Q: How does a small protein grip a site where oily side chains on strands and a helix lie beside a loop crowded with acidic residues? The target is a spore coat protein from Bacillaceae, and the binder is a 65-residue minibinder.

Target sequence: MSCGSDKYSNDCVCSTLLAIADAQDKIEDDCHTGCRRSIEELKGRIKPKGFDTIPVLLTICGTPFSAVGAARHHSSHERQFNIFKSFLFRVHDVNENSCCATLELLDPIRNHFPCDESSSSNSRSSEFGPGEHESCSSSHFDFDEECCSEFNKFLTKLENSKKIVRTGIFVTVDLKDFTSVACLPAVITC

Starting binder sequence: SRHYEVKVTVEQLATYELLLSVPLRDKKGEPITIKMFRLPDGSLVIVTFRMENGRERVVKARRTN

A model of the two together, with the target as the first chain:
């Protein structure tokens, strides 16, 4: 049997991501903190932040889908762009008629320092994803027999993460091209 | 982070919290499934399954200490 029928694949993935987008849209999506928000919470006009994102992974015929994006390089170095790649997405928008969607790349980040520093950093930048760190230890990637060594590396990053953050990097896709969607439990990405 | 290969059974995994299930294909095009489970102590295990005689069989499992 070939890689899924177009009808079946399109209906499942598209309708699932549409349902996710609708659920996310019903949440008061205010990522701001500050006195105004605290006042609104005290007045009972808004609730404290709860889960705002169902992170998703997509596949095409058994291959994990990843997207690459670029943010402007902050420093005046030779490079114009920082390149960021991820297998994990937040659904931003789904057109129910065409099943064209906008996905935001998500970045699982650690909540600890490199081995030679003792302070922790949990800052986010929409123009920089948190940088990927080479491991300070001699640990190696050890998943020789599986497809997609980058995907296994990403799962290790996700396993070690303390937070999943929005990158502000978006990709537009045709949901009819995917054969499966896998969801993580809901999280806070603000 | 270090990963250890571990032995687990499907029965043991049924007692853990399933966080993620991703259907994939290996290099030969055969279906596999990678699942991520949370153990009661909060640690994670990542398990690769193959379908054998209509049942999922654990092929590989790894976890971080």
């Amino acid at each position: 049997m070939s890689c899924g029928s177009d009808k079946y694949s399109n209906d499942c993935v598209c309708s699932t991501l549409l349902a996710i987008a609708d659920a996310q849209d019903k949440i008061e999506d205010d990522c701001h903190t500050g006195c105004r928000r605290s006042i609104e919470e005290l007045k009972g006009r808004i609730k404290p932040k709860g889960f705002d994102t169902i992170p998703v992974l997509l596949t095409i015929c058994g291959t994990p889908f990843s997207a690459v994006g670029a943010a402007r390089h902050h420093s005046s170095h030779e490079r114009q762009f920082n390149i960021f790649k991820s297998f994990l997405f937040r659904v931003h928008d789904v057109n129910e008629n065409s099943c064209c969607a906008t996905l935001e790349l998500l970045d699982p980040i650690r909540n600890h320092f490199p081995c030679d520093e003792s302070s922790s950093s949990n800052s986010r930048s929409s123009e920089f994803g948190p940088g990927e760190h080479e491991s300070c230890s001699s640990s190696h990637f050890d998943f020789d027999e599986e497809c997609c060594s980058e995907f296994n590396k990403f799962l290790t990053k996700l396993e070690n993460s303390k937070k999943i953050v929005r990158t502000g990097i978006f990709v537009t896709v045709d949901l009819k091209d995917f054969t499966s969607v896998a969801c993580l439990p809901a999280v806070i990405t603000c | 982070s270090r990963h250890y290969e571990v032995k687990v059974t499907v029965e043991q995994l049924a007692t853990y919290e399933l966080l993620l299930s991703v259907p994939l294909r290996d290099k030969k095009g055969e279906p596999i499934t990678i699942k991520m489970f949370r153990l009661p102590d909060g640690s994670l295990v990542i398990v690769t399954f193959r379908m054998e005689n209509g049942r999922e069989r654990v092929v590989k499992a790894r976890r971080t200490n």

A: It has to cover nonpolar surface while leaving charged groups either a partner or access to water. All the structures and binding effects discussed here are inferred by computation, not measured. Each variant is compared with the parent sequence, the best design up to that point, and an edit carries forward only if it improves on that parent.

Q: What happens to binding in the Lys35→Arg variant, on the binder's third strand?

A: It likely stays put. Neither side chain keeps a lasting contact with the target, and both are long and positive. Binder His3 picks up a hydrogen bond to target Thr156, without a clear predicted benefit.

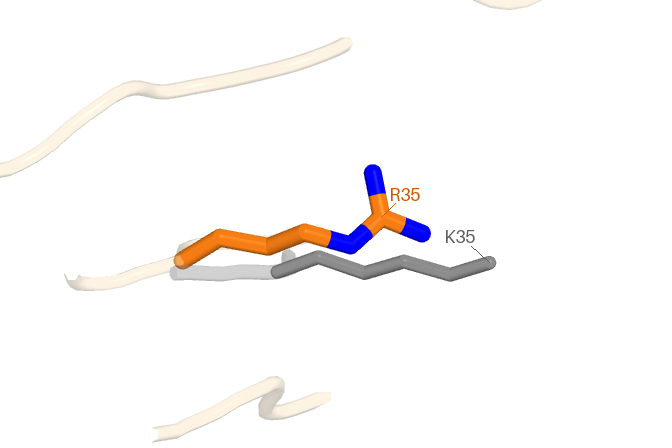
Lys35→Arg, with the old side chain gray and the new one orange; target residues, blue in these close-ups, are too distant to appear here. The close-ups each come from a single predicted structure, whose polar contacts are dashed; the text goes by what most predictions agree on, which may be fewer bonds.

Q: Is Leu44→Ile, on the fourth strand, bad news for binding?

A: No, the prediction is neither good nor bad. Both residues rest against Glu159 on the target's helix. They are isomers that branch at different carbons, and this contact seems to accept either shape.

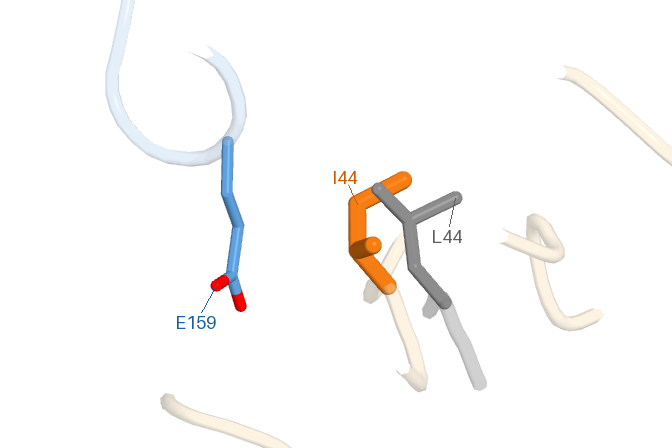
Leu44→Ile beside target Glu159.

Q: Tighter or looser binding after Asp26→Thr, on the second strand?

A: Neither, really, as modelled. Aspartate has no stable partner on the target, whereas threonine meets target Phe143. The binder shifts, bringing its Ile32 and Thr48 against that same ring and its Lys27 against target Glu146. However, binder Arg62 loses its salt bridge to target Glu159, so gains and losses may cancel.

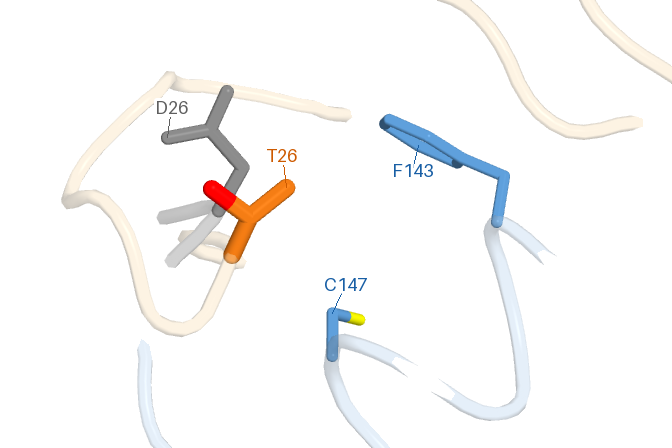
Asp26→Thr with target Phe143 and Cys147.

Q: Should Arg25→Lys, next door, be considered a gain-of-binding variant?

A: No, its predicted effect is neutral. Although the binder repositions, either residue lies against target Gly62 and forms a backbone-to-backbone hydrogen bond with it. That bond uses no side-chain atoms, which probably explains the tolerance.

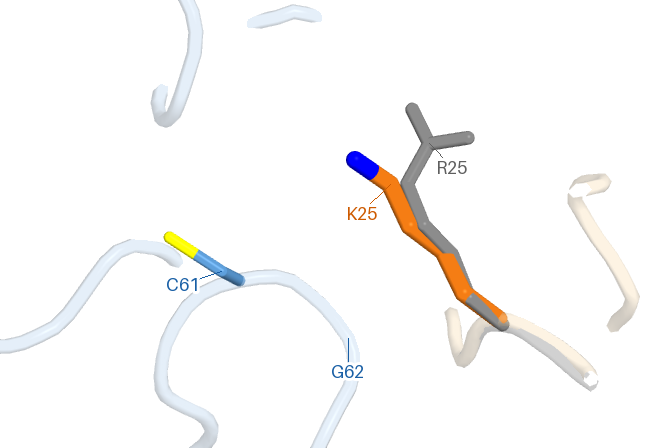
Arg25→Lys near target Cys61 and Gly62, with the old binder superimposed on the new pose.

Q: Quick check on Ile46→Thr, in the fourth strand: gain, loss, or wash?

A: A predicted gain. Isoleucine presses against target Leu155 and Glu159, and threonine trades that packing for a hydrogen bond to Glu159. It keeps the branched shape that suits a strand, and its hydroxyl is plausibly a better neighbor for a carboxylate than plain hydrocarbon is. Thr46 joins the parent sequence.

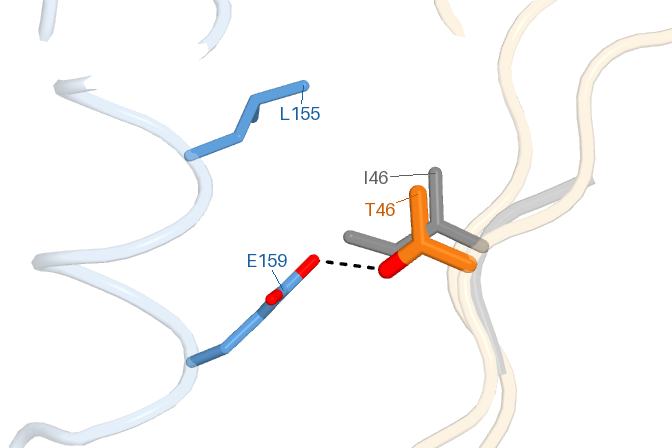
Ile46→Thr with target Leu155 and Glu159.

Q: What happens to binding with Leu19→Tyr, on the second strand?

A: It likely drops sharply. Tyrosine still meets target Pro185, as leucine does, but neighboring binder Leu20 loses its contact with target Ala182. The larger, rigid ring may keep this stretch of strand from seating properly.

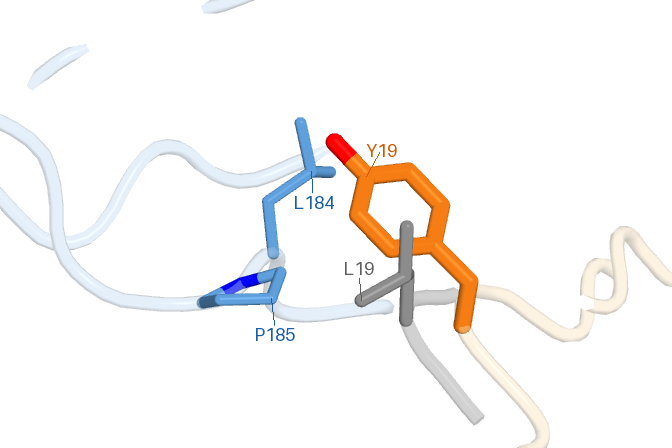
Leu19→Tyr beside target Leu184 and Pro185.

Q: Is Arg62→Ser, on the fifth strand, bad news for binding?

A: Yes, it is predicted to be. Arginine forms a salt bridge with target Glu159, which the short, uncharged serine hardly reaches. The binder shifts, and its Thr64 stops resting against that glutamate too. New contacts appear: binder His3 and Thr64 hydrogen-bond to target Thr156 and Asn160, respectively, and binder Met36 meets target Leu155. Apparently these do not make up for the charge pair.

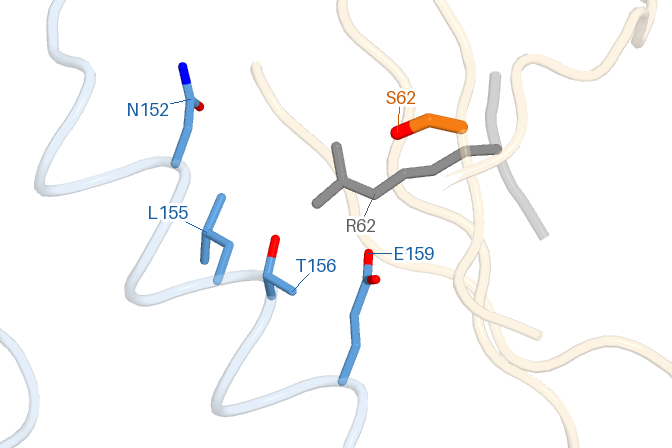
Arg62→Ser with target Asn152, Leu155, Thr156 and Glu159.

Q: Tighter or looser after Val10→Pro, in the binder's helix?

A: Neither, according to the prediction. Neither residue engages the target consistently. Proline can disrupt a helix because it lacks a backbone amide hydrogen, but no cost to modelled binding shows here.

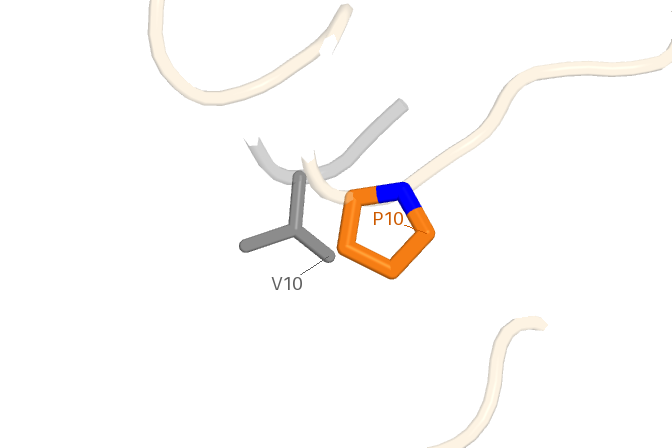
Val10→Pro, with no target residue near enough to draw.

Q: Should Val22→Trp, on the second strand, count as a gain-of-binding variant?

A: No, it is predicted to lose a great deal of binding. Valine only grazes target Leu57, Thr59 and Ala182, while tryptophan presses against target Leu57, Pro64, Phe151 and Ala182. Yet the binder moves, and its Pro23 comes away from target Ser180. The bulky indole probably wedges into too small a space, adding local contacts at the expense of the overall fit.

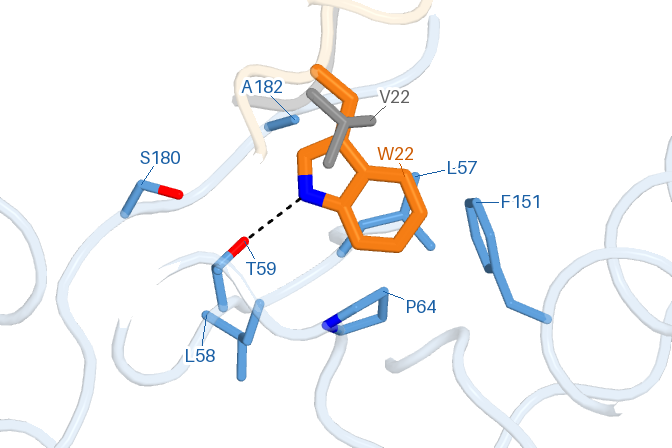
Val22→Trp among target residues including Leu57, Thr59, Pro64, Phe151, Ser180 and Ala182.

Q: Quick check on Leu20→Ile, in the same strand: gain, loss, or wash?

A: A computed loss. Leucine sits on a nonpolar patch formed by target Leu57, Ala182 and Leu184. Isoleucine keeps those partners and adds target Cys183. Binder Val22 also reaches target Phe151, and binder Lys60 gains a salt bridge to target Glu146. These contacts do not explain the decline, though leucine's shape may simply fit the patch better.

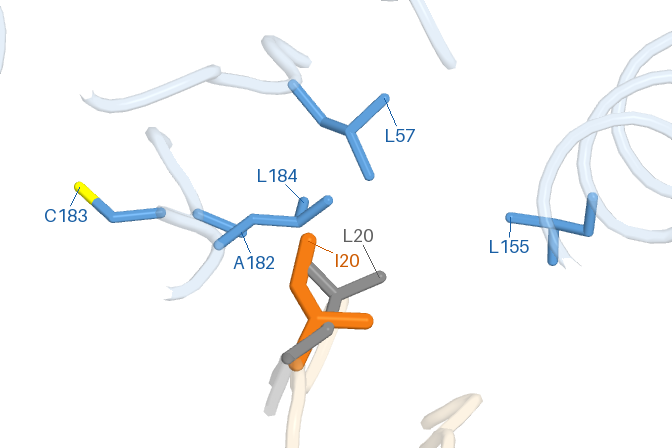
Leu20→Ile with target Leu57, Leu155, Ala182, Cys183 and Leu184.

Q: What happens to binding in the Ile34→Thr variant, on the third strand?

A: It likely goes down. Isoleucine lies against target Leu155, and the smaller, more polar threonine only brushes it. The same substitution at binder position 46 earns a hydrogen bond to the target, but here it seems to give up hydrophobic contact for nothing in return.

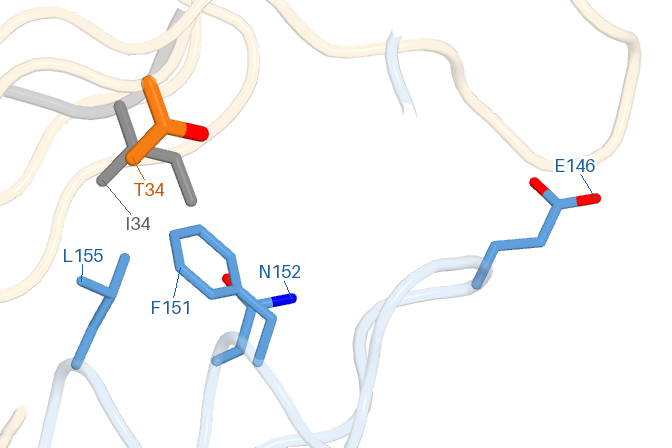
Ile34→Thr with target Glu146, Phe151, Asn152 and Leu155.

Q: Is Ile32→Val, also on that strand, bad news?

A: No, it is expected to be neither good nor bad. Neither side chain holds a persistent target contact in this parent sequence, so trimming away a carbon probably removes little that matters.

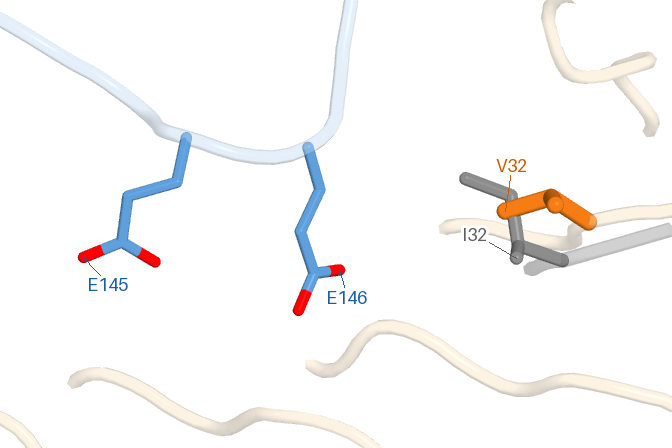
Ile32→Val near target Glu145 and Glu146.

Q: Tighter or looser binding after Leu19→Arg?

A: Much looser, by prediction. Arginine keeps the contact with target Pro185, but the binder settles differently, with its Val22 now against target Phe151. Since tyrosine also fares badly here, merely reaching the proline seems insufficient. A moderately sized aliphatic side chain may suit its nonpolar ring better than a larger one with a polar end.

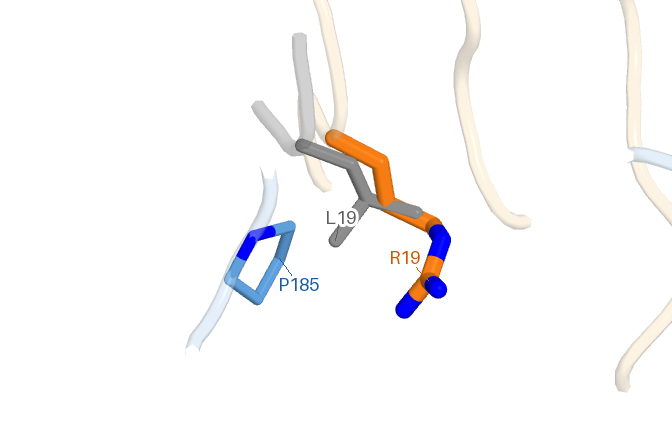
Leu19→Arg beside target Pro185.

Q: Should Thr46→Tyr be considered a gain-of-binding variant?

A: No, modelled binding falls steeply. Threonine's hydrogen bond to target Glu159 gives way to one with the backbone of target Leu155, and the tyrosine leans on both residues. Binder Met36 also loses touch with target Glu159. Taken together, isoleucine, threonine and tyrosine suggest that this position favors a small side chain with a hydroxyl placed to meet the glutamate.

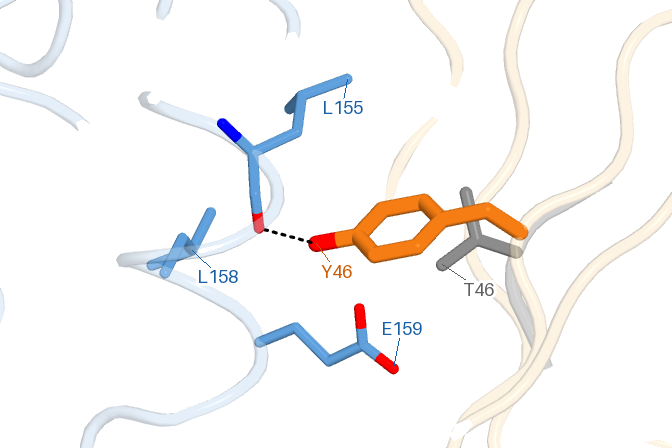
Thr46→Tyr with target Leu155, Leu158 and Glu159.

Q: Lys60→Arg, on the fifth strand: gain, loss, or wash?

A: A predicted loss. Both residues lie against target Phe143 and both carry a positive charge, so the contacts offer no clear reason.

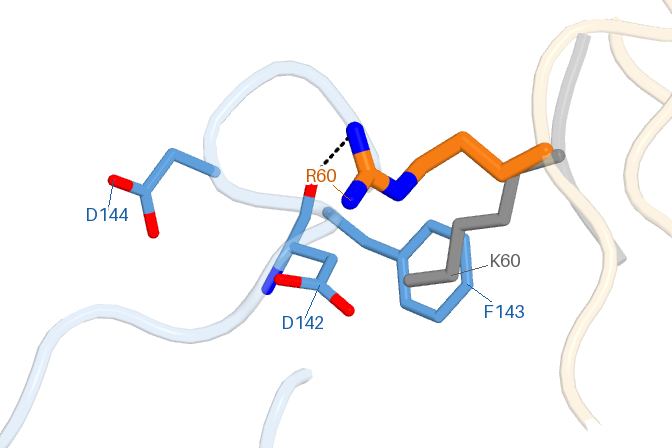
Lys60→Arg with target Asp142, Phe143 and Asp144.

Q: What happens to binding with Thr48→Met, on the fourth strand?

A: It likely goes up. Threonine makes no sustained target contact, while the longer methionine reaches Phe143 and Glu146 in the target's acidic loop. Binder Ile34 also gains contact with target Phe143, and binder Lys27 with target Glu145. A flexible, sulfur-containing side chain fits well against aromatic rings, and may help the loop settle onto the binder. Met48 joins the parent sequence.

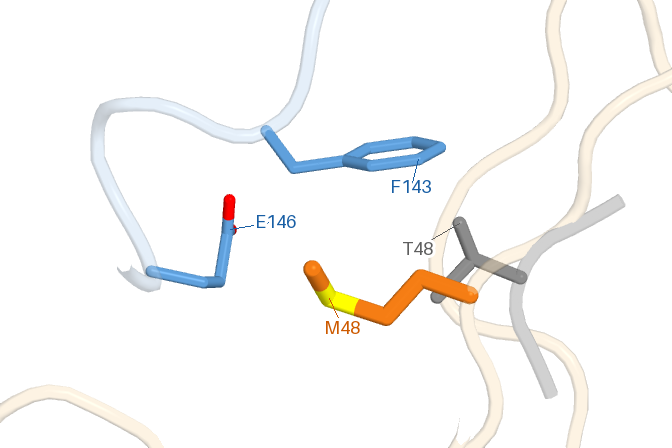
Thr48→Met with target Phe143 and Glu146.

Q: Is Arg63→Gln, on the fifth strand, bad news for binding?

A: No, the computed effect is neutral. Neither residue has a regular partner on the target, which may be why this positive charge is dispensable. Neighboring binder Thr64 loses its packing against target Glu159 at no evident cost.

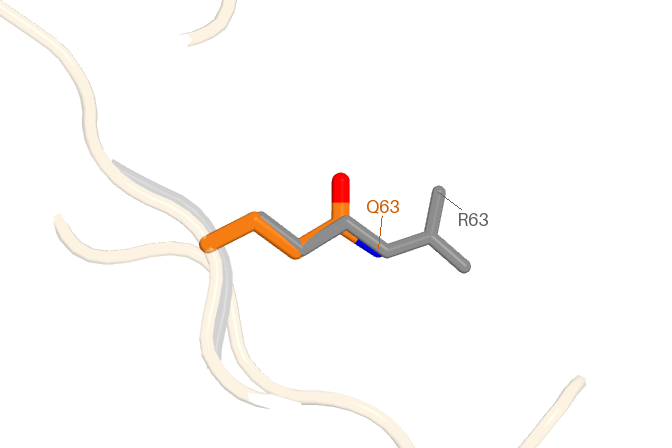
Arg63→Gln, with no target residue within drawing range.

Q: Tighter or looser after Ser21→Phe, on the second strand?

A: Looser, as modelled. Serine and phenylalanine both just skim target Ala182, so the large ring finds no substantial new partner. Binder His3 gains a hydrogen bond to target Ser139, but the contacts leave the decline unexplained.

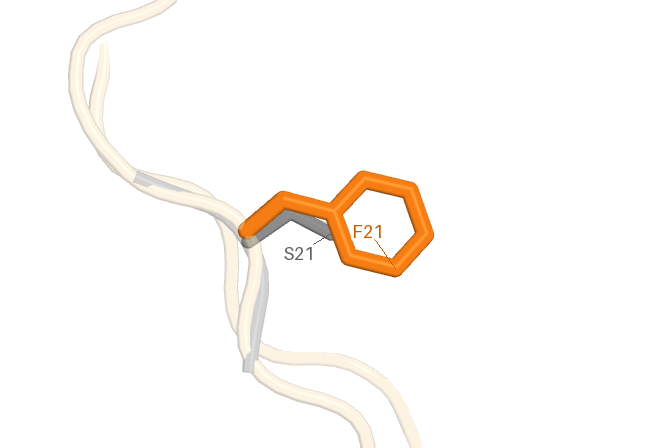
Ser21→Phe, with no target residue close enough to show.

Q: Which design comes out best overall?

A: The one carrying Ile46→Thr and Thr48→Met. It is predicted to bind far better than the starting design, and its interface is modelled with confidence.

Its sequence is: SRHYEVKVTVEQLATYELLLSVPLRDKKGEPITIKMFRLPDGSLVTVMFRMENGRERVVKARRTN

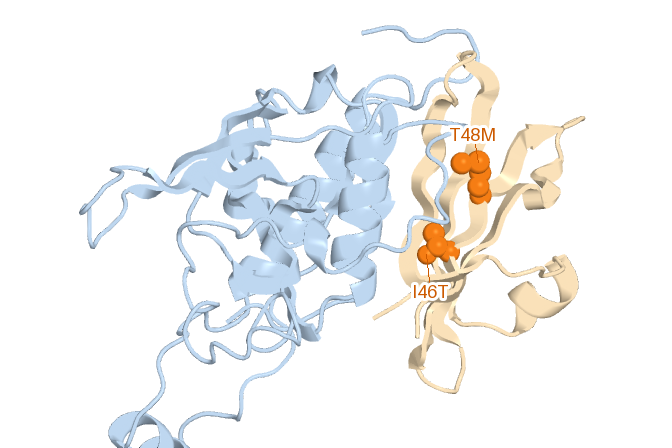
The final complex, with the target pale blue, the binder pale orange, and the changed side chains, Thr46 and Met48, as orange spheres.

Q: What does this target want from a binder?

A: Along the binder's second strand, the predictions favor a close nonpolar fit: Leu19 against target Pro185, Leu20 on target Leu57, Ala182 and Leu184, and a compact residue such as valine at 22. Binder Leu24 covers target Pro64 and Phe151, though no variant tests it. Position 25 bonds to target Gly62 through its backbone and accepts arginine or lysine.

At the target's helix, they favor hydrophobic binder Ile34 against Leu155, and polar partners for Glu159: a small hydrogen-bond donor at binder position 46 and a long, positive side chain at 62. At the target's acidic loop, they favor binder Met48 reaching Phe143, with lysine at binder position 60, which in the final model also forms salt bridges to target Glu145 and Glu146.

They argue against bulky aromatics at binder positions 19, 21, 22 and 46, arginine at 19, and shortening Ile34 or Arg62 to a small polar residue. Even conservative swaps at 20 and 60 lower predicted binding, so similar chemistry or extra contacts alone do not assure a better fit.